Substitutions in a nanobody against a blue copper protein

The target was a blue (type 1) copper domain-containing protein from Hyphomicrobiales.

Target sequence, possibly a single domain: MQFLRIGLALTTLAVAAPAFADSTVNVKLWDKNGDMNADAKMGLGMPANMSMAMMKIQVDKKVVPAGKVTFDVTNTSKATVHEMIVVPVTDPKKTTLPYISNENRVDEDAAGHLGEVSELDPGKSGSLTLDLKPGFYAVFCNIPDHFMNGMWATIKVQ

Starting nanobody, numbered sequentially rather than by an antibody scheme: AVQLQASGGGFVQPGGSLRLSCAASGFTFSTAHMGWFRQAPGKEREFVSYIKARTGRPYYADSVKGRFTISRDNSKNTVYLQMNSLRAEDTATYYCAKVRVSSRPYLEESYDYWGQGTQVTVSS

Backbone model:
């Protein structure tokens, strides 16, 4: 007398941890070493040489979850002061930031300044933690002319 | 020891002007960002203004923008607040403060040293 037993398949449940962990974004404030010379600025108060066009903000993560985001910022320049300002943006493809032409900088107040790691000397570091809602954010250097020379990046928080 | 000595407060009629000063010692002033806060009786301390060390770039709370001007003189280790077109709601104790390396300039926790304050009273 043989009893056929139908075995129940046990599926192991992988329990996904809640996605509330803090995020860290490593931020490099960079310019071209040895070729970027702050003393080589043009007499018009605007950087016009190609060395000034060789500056950028590099982030290691362009997408992070909403919540606490820590920006670990290092100025890797050998010669130039740089900074990081954080603002919200509506559409990173189309958004222009309010600009003060006679000061060659973004109007940080009108742009919705959320926080900063300000005026780092060459080789110095700083850290900023913000509680960010889902959306788009810009990080930029607001030393005169640096934003217009492309010293910015965008981050999506989701 | 870090010291921040605010002065220049007083009584003024609405529409009047005052200039506050904050003399600093005990740290390298020329590399320190500085700010002004104020506190009215029964209210939380609130941000007024912030000035960067190297560029001297100012930043203002919306409530004072266009009326107040922050400035600094590194040769005198002093930060100033020029207050014009004063209103009754500007009545407060005004504090100068030294900023940490990283900041959210609206938040008190971004500031690691505070002055004693100076009283500003705007009354008709």
């Amino acid at each position: 007398m043989q009893f056929l037993r139908i075995g129940l398949a046990l599926t192991t449940l992988a329990v996904a941890a809640p996605a509330f962990a803090d995020s860290t974004v490593n931020v490099k404030l960079w310019d071209k070493n040895g070729d970027m010379n702050a003393d080589a600025k043009m007499g018009l108060g605007m950087p016009a040489n190609m060395s000034m066009a060789m500056m950028k903000i590099q982030v290691d993560k362009k997408v992070v979850p909403a919540g606490k985001v820590t920006f670990d910022v290092t100025n890797t320049s050998k010669a130039t002061v740089h900074e990081m300002i954080v603002v919200p943006v509506t559409d990173p493809k189309k958004t222009t930031l309010p600009y003060i032409s006679n000061e060659n900088r973004v109007d940080e107040d009108a742009a919705g300044h959320l926080g900063e790691v300000s005026e780092l000397d060459p080789g110095k570091s700083g850290s900023l933690t913000l509680d960010l809602k889902p959306g788009f954010y810009a990080v930029f250097c607001n030393i005169p002319d640096h934003f217009m020379n492309g010293m910015w990046a965008t981050i999506k928080v989701q | 020891a870090v010291q921040l000595q605010a002065s220049g407060g007083g009584f003024v009629q609405p529409g009047g002007s005052l200039r506050l000063s904050c003399a600093a010692s005990g740290f390298t002033f020329s590399t320190a960002h500085m700010g002004w806060f104020r506190q009215a009786p029964g209210k939380e301390r609130e941000f007024v203004s912030y000035i960067k060390a190297r560029t001297g770039r100012p930043y203002y709370a919306d409530s004072v923008k266009g009326r107040f001007t922050i400035s600094r003189d590194n040769s005198k280790n002093t930060v100033y607040l020029q207050m014009n077109s004063l209103r009754a709601e500007d009545t407060a104790t005004y504090y100068c403060a030294k900023v940490r390396v990283s900041s959210r300039p609206y938040l008190e926790e971004s500031y690691d040293y505070w002055g004693q304050g100076t009283q500003v009273t705007v009354s008709s």

All structures and effects on binding here were computed from a model's assessment of the interface, not measured.

The first step was R57Y, in CDR2. The binder's Arg57 had formed salt bridges with target Glu83 and Glu108 and touched Asn142 and Arg105. After the substitution, the binder was predicted to hold on more tightly than the starting design, and it became the incumbent. Tyr57 lay against target Arg105 and Glu108, hydrogen bonding to Asp107 and the Glu108 backbone, while binder Val101 gained a backbone bond to target Ser118. Relief of the repulsion between the arginines probably outweighed the lost salt bridges.

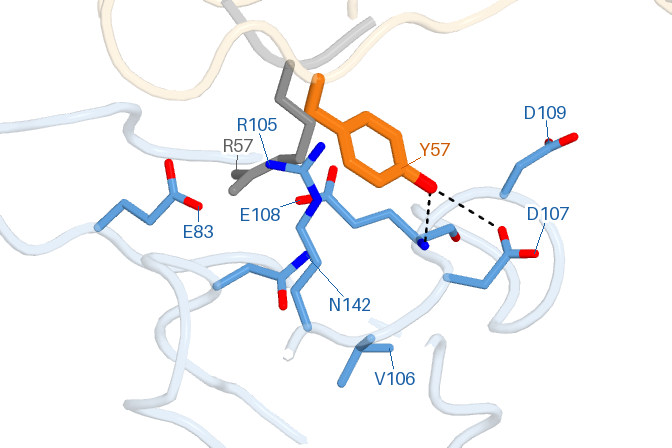
R57Y beside target Glu83, Arg105, Asp107 and Glu108, with the old side chain gray, the new one orange and target residues blue. Throughout, dashed lines are the polar contacts of just the one model drawn; the text follows the consensus of the predictions, so the two can differ.

Next came A53V, R54G and Y57R together. Ala53 had grazed target Glu119, Arg54 had touched Glu119 and paired with Asp121, and Tyr57 had rested on Arg105 and Glu108. Predicted binding went sharply downward, and the incumbent stayed. The variant could not be placed reliably, so no contacts were available to apportion the blame.

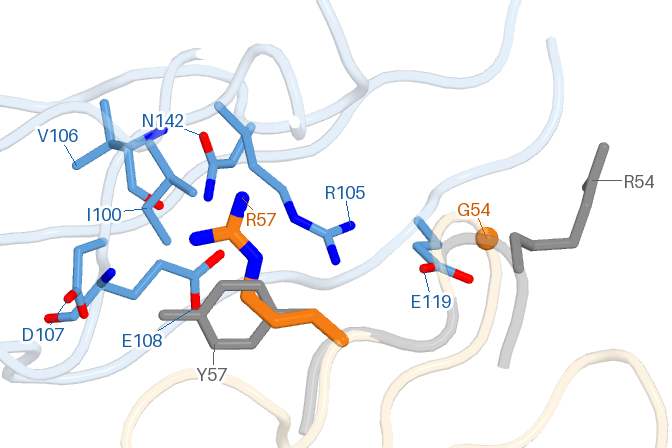
Y57R and R54G laid onto the earlier design's pose, near target Arg105, Glu108 and Glu119.

R54D alone then replaced the arginine that met target Glu119 and Asp121. Computed affinity fell far below the incumbent's, and the substitution was dropped. No dependable pose emerged, but a carboxylate would probably be repelled by those acidic neighbours.

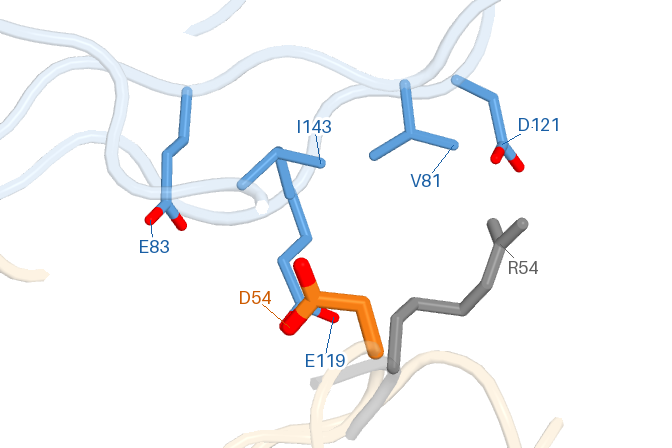
R54D laid onto the earlier design's pose, near target Val81, Glu119 and Asp121.

A53Y changed the alanine that brushed target Glu119. This binder was expected to hold on far more loosely than the incumbent and was set aside. Its placement was also uncertain; the ring may have needed more room than the loop could offer.

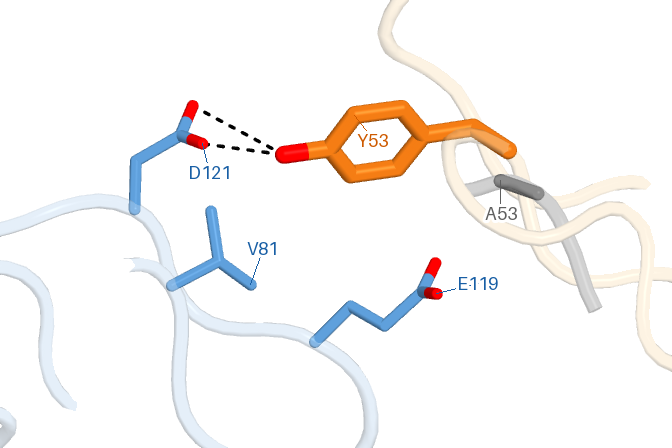
A53Y with target Val81, Glu119 and Asp121.

K52Q replaced a lysine salt-bridged to target Glu83, Glu108 and Glu116. The modelled direction of binding was steeply downward, so Lys52 stayed. There was no trustworthy complex to inspect, but a neutral amide would presumably leave this cluster of carboxylates without its countercharge.

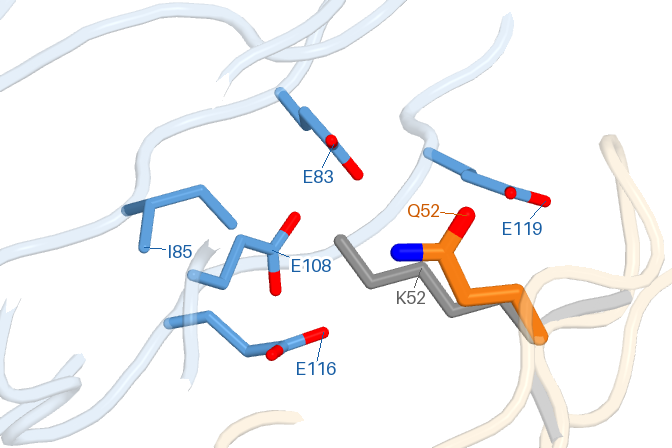
K52Q laid onto the earlier design's pose, among target Glu83, Glu108 and Glu116.

A53H returned to the alanine at the edge of target Glu119. Predicted affinity decreased relative to the incumbent, which was retained. His53 nevertheless leaned on Glu119 and hydrogen bonded to its side chain and backbone. Those added contacts did not explain the loss, although a cost of bulk would fit the valine and tyrosine variants too.

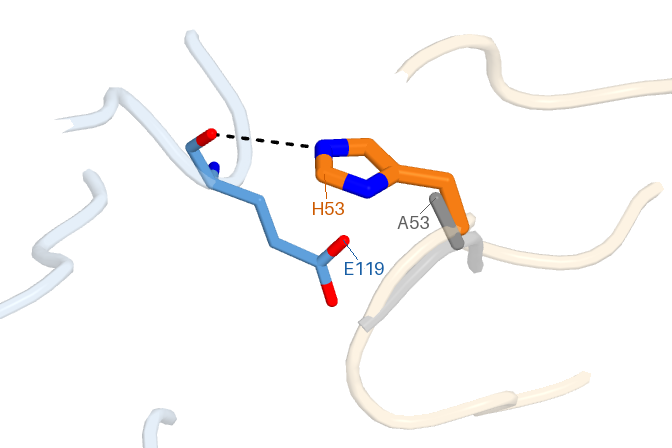
A53H next to target Glu119.

The seventh step combined R54K with Y106R in CDR3. Arg54 had engaged target Glu119 and Asp121, while Tyr106 had scarcely reached His113 and Leu114. The binder was predicted to grip more tightly than the incumbent, and both substitutions were carried forward. Lys54 preserved the arginine's contacts and added target Val81, and Arg106 formed a salt bridge with target Asp109. Binder Lys52 lost its bridge to Glu116, and Tyr57 gave up its hydrogen bonds, now lying on target Glu103, Arg105 and Pro144. The new charge pair was a plausible source of the gain, but neither substitution was tested alone.

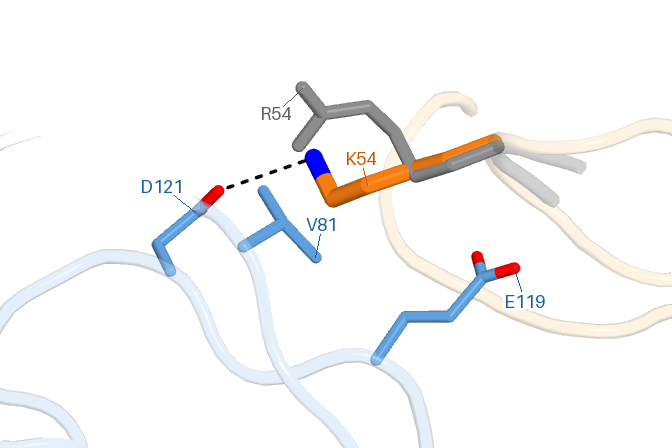
R54K with target Val81, Glu119 and Asp121.

Y57Q, S102F and S103H followed. Tyr57 had covered the patch around target Arg105, Ser102 had touched Leu128 and bonded to the Ser127 backbone, and Ser103 had paired backbone to backbone with Glu116. Computed binding moved strongly downward, and all were discarded. With no credible pose, loss of the ring at 57 and crowding in CDR3 both remained possible causes.

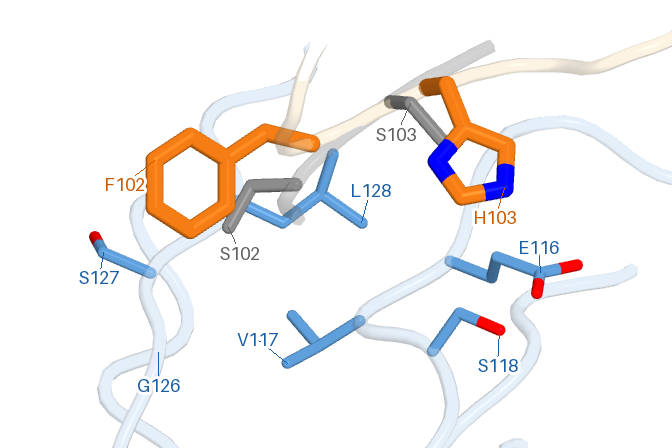
S102F and S103H near target Glu116, Ser127 and Leu128.

H33I, in CDR1, was tried with Y57F. His33 had hydrogen bonded to target Glu116 and Ser118 and touched Glu119; Tyr57 had lain on Glu103, Arg105 and Pro144. Modelled affinity decreased, leaving the incumbent in place. Phe57 kept the tyrosine's contacts, whereas Ile33 hardly reached the target and binder Val101 lost its backbone bonds to target Ser118. That pointed to the missing histidine as the likelier cause.

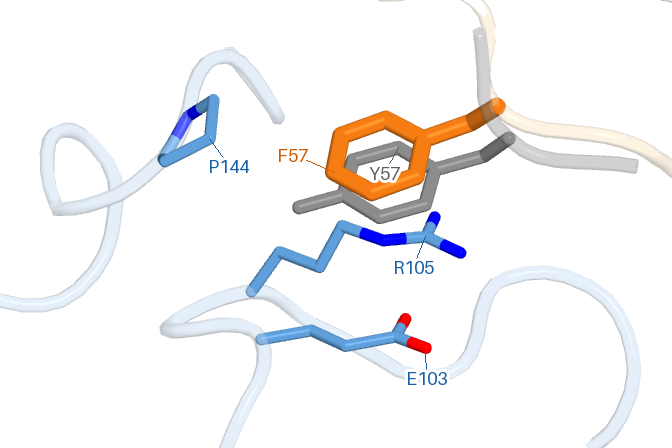
Y57F against target Glu103, Arg105 and Pro144.

S103R altered the serine whose backbone bonded to that of target Glu116. The resulting binder was predicted to hold on much more loosely than the incumbent and was not kept. Arg103 only skimmed target His113, Gly115 and Glu116. Its backbone bond was gone, as were the bonds from binder His33 to Glu116 and from Val101 to Ser118. A long side chain apparently disturbed the close approach of the backbones, despite its complementary charge.

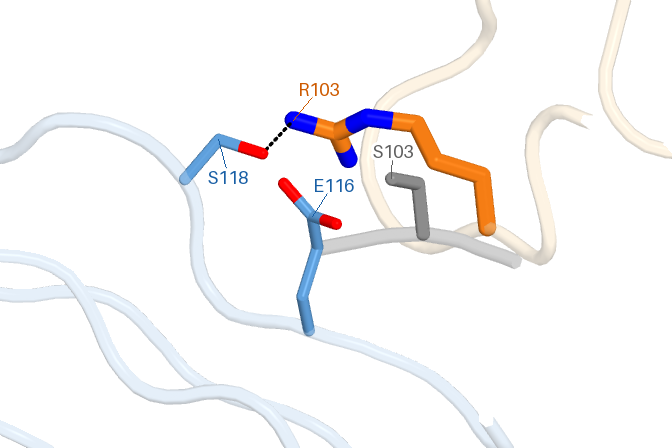
S103R near target Glu116 and Ser118.

The eleventh step brought Y57F, V101Q and R104N. Tyr57 had sat on the target's Arg105 patch, Val101 had bonded through its backbone to Ser118, and Arg104 had touched Leu114 and bonded to its backbone. Predicted binding went sharply upward, making this the incumbent. Phe57 occupied the same patch. Gln101 kept the backbone bonds and added one from its side chain to the backbone of target Ser118, while Asn104 stayed on Leu114 and bonded to the His113 backbone. Binder Ser102 also reached target Val117. Better seating of CDR3 along this target strand seemed likely, though the individual contributions were not separated.

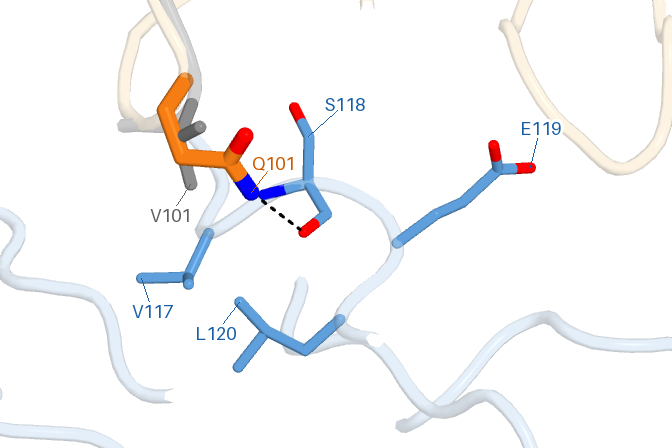
V101Q alongside target Val117, Ser118, Glu119 and Leu120.

K54Y and R106N replaced the residues salt-bridged to target Asp121 and Asp109, respectively. Expected affinity dropped far below that of the incumbent, which stayed. Both bridges disappeared and the pose shifted: Tyr54 lay on target Val81, Glu119 and Ile143, Asn106 just grazed His113, and binder His33 lost its hydrogen bonds. Either the new ring or the loss of the Asp109 anchor could have displaced the binder.

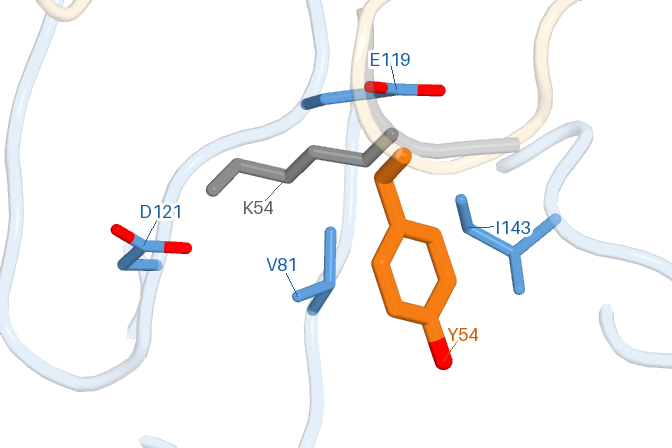
K54Y with target Val81, Glu119, Asp121 and Ile143.

K52R, Y59W and Q101V came next. Lys52 had paired with target Glu83 and Glu108, Tyr59 had hydrogen bonded to Arg105 and Glu108, and Gln101 to Ser118. The binder's computed hold was far looser than the incumbent's, and the set was rejected. Arg52 kept its salt bridges and added target Glu116, but Trp59 rested on Glu108 and His113 without hydrogen bonds, and Val101 lost Ser118. Binder Ser102 and Asn104 also came away from target Leu128 and Leu114. Extra charge pairing apparently could not make up for these losses.

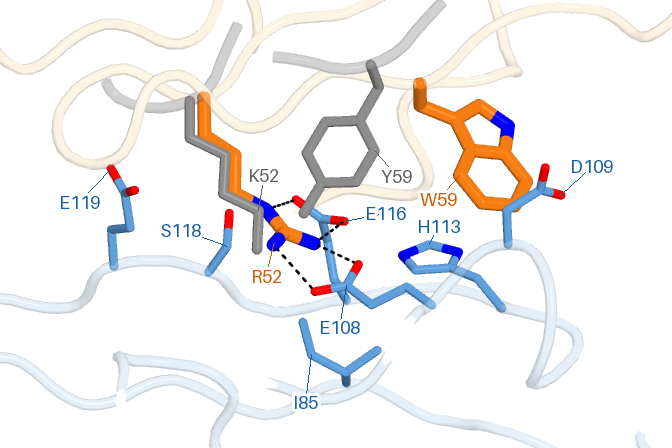
K52R and Y59W near target Glu108, His113, Glu116 and Ser118.

S103R was then tried in the newer background, where the serine still paired with the backbone of target Glu116. Modelled binding again headed steeply downward, and the incumbent stood. This time Arg103 retained that bond, but binder Gln101 lost its backbone bonds to target Ser118. Position 101 had suffered in both backgrounds, suggesting that bulk at 103 prised the neighbouring backbone away.

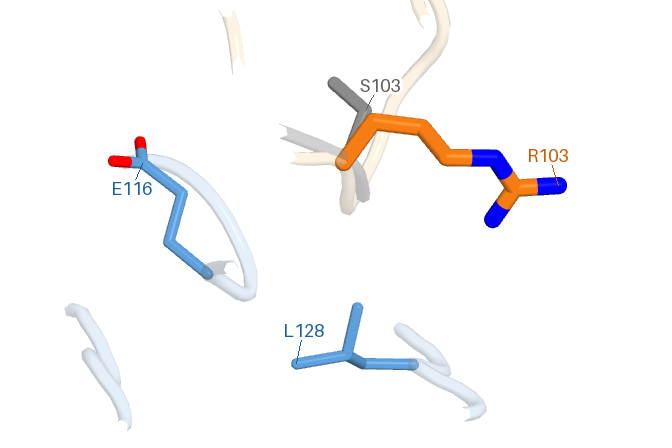
S103R with target Glu116 and Leu128.

The fifteenth step made K54H, Y59M and S102R. Lys54 had bridged to target Asp121, Tyr59 had bonded to Arg105 and Glu108, and Ser102 had contacted Val117, Ser127 and Leu128. Predicted affinity decreased greatly against the incumbent, so none was adopted. His54 made a hydrogen bond in place of the salt bridge, Met59 touched only target His113, and Arg102 only Ser127. Binder His33 lost its hydrogen bonds as well. The damage was too widespread to assign to one substitution.

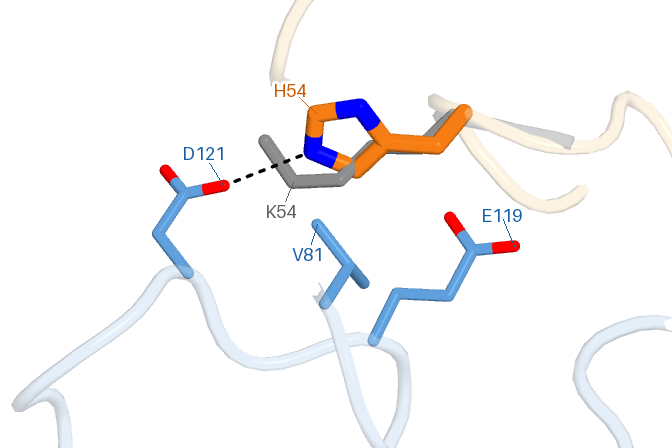
K54H beside target Val81, Glu119 and Asp121.

S103G removed the side chain from the residue paired with target Glu116. Afterwards the binder was expected to hold on more tightly than the incumbent, and replaced it. Gly103 kept the backbone bond, and binder Gln101 gained contact with target Leu120. Glycine's small size or flexibility probably let the loop settle against the strand, consistent with the arginine and histidine results.

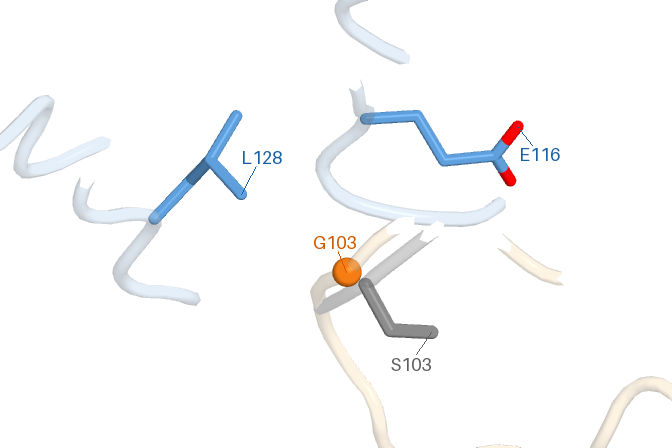
S103G with target Glu116 and Leu128.

K54I exchanged the lysine that lay on target Val81 and Glu119 and paired with Asp121. Predicted binding showed essentially no movement, and the incumbent was kept. Ile54 lost the salt bridge but preserved the packing and the backbone bond to Glu119. The bridge therefore looked dispensable, and the earlier aspartate result was more plausibly due to repulsion.

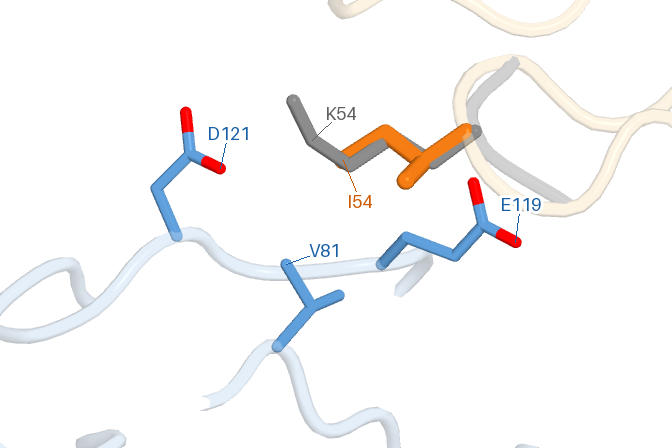
K54I beside target Val81, Glu119 and Asp121.

The best design overall came from the sixteenth step and differed from the start by R54K, R57F, V101Q, S103G, R104N and Y106R. Its interface was modelled with confidence, and its predicted binding was far better than the starting nanobody's.

Final sequence: AVQLQASGGGFVQPGGSLRLSCAASGFTFSTAHMGWFRQAPGKEREFVSYIKAKTGFPYYADSVKGRFTISRDNSKNTVYLQMNSLRAEDTATYYCAKVRQSGNPRLEESYDYWGQGTQVTVSS

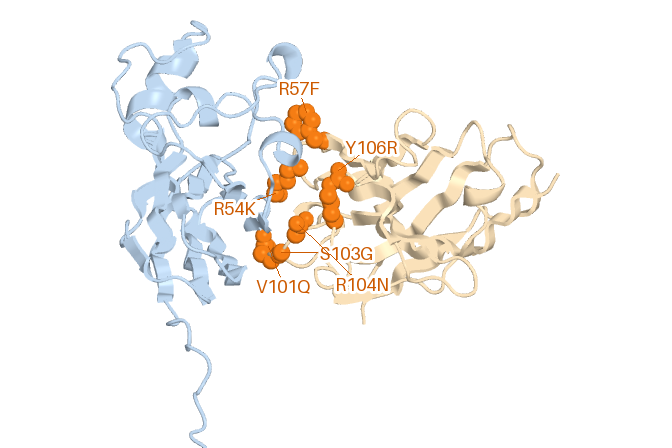
The final complex, with the target pale blue, the binder pale orange and side chains that differ from the start as orange spheres.

Taken together, the predictions favored a binder that laid its CDR3 backbone along target Glu116 to Ser118, with glycine at 103, a small serine at 102 and His33 hydrogen bonding alongside. Gln101 and Asn104 suited this arrangement, though they arrived together. Positive charge was favored at binder position 52, facing target Glu83 and Glu108, and probably at 106, facing Asp109. Near target Arg105, the preference was for an uncharged aromatic ring at 57 and, less certainly, a hydrogen-bonding tyrosine at 59. Around target Glu119, held by the binder's backbone from 53 to 55 and by the Thr55 side chain, alanine suited 53 and either lysine or isoleucine served at 54. The predictions argued against bulk at 53 or 103 and possibly 102, an acid at 54, a neutral residue at 52 and arginine at 57. Even on this acidic surface, they did not reward added positive charge that disturbed the backbone pairing.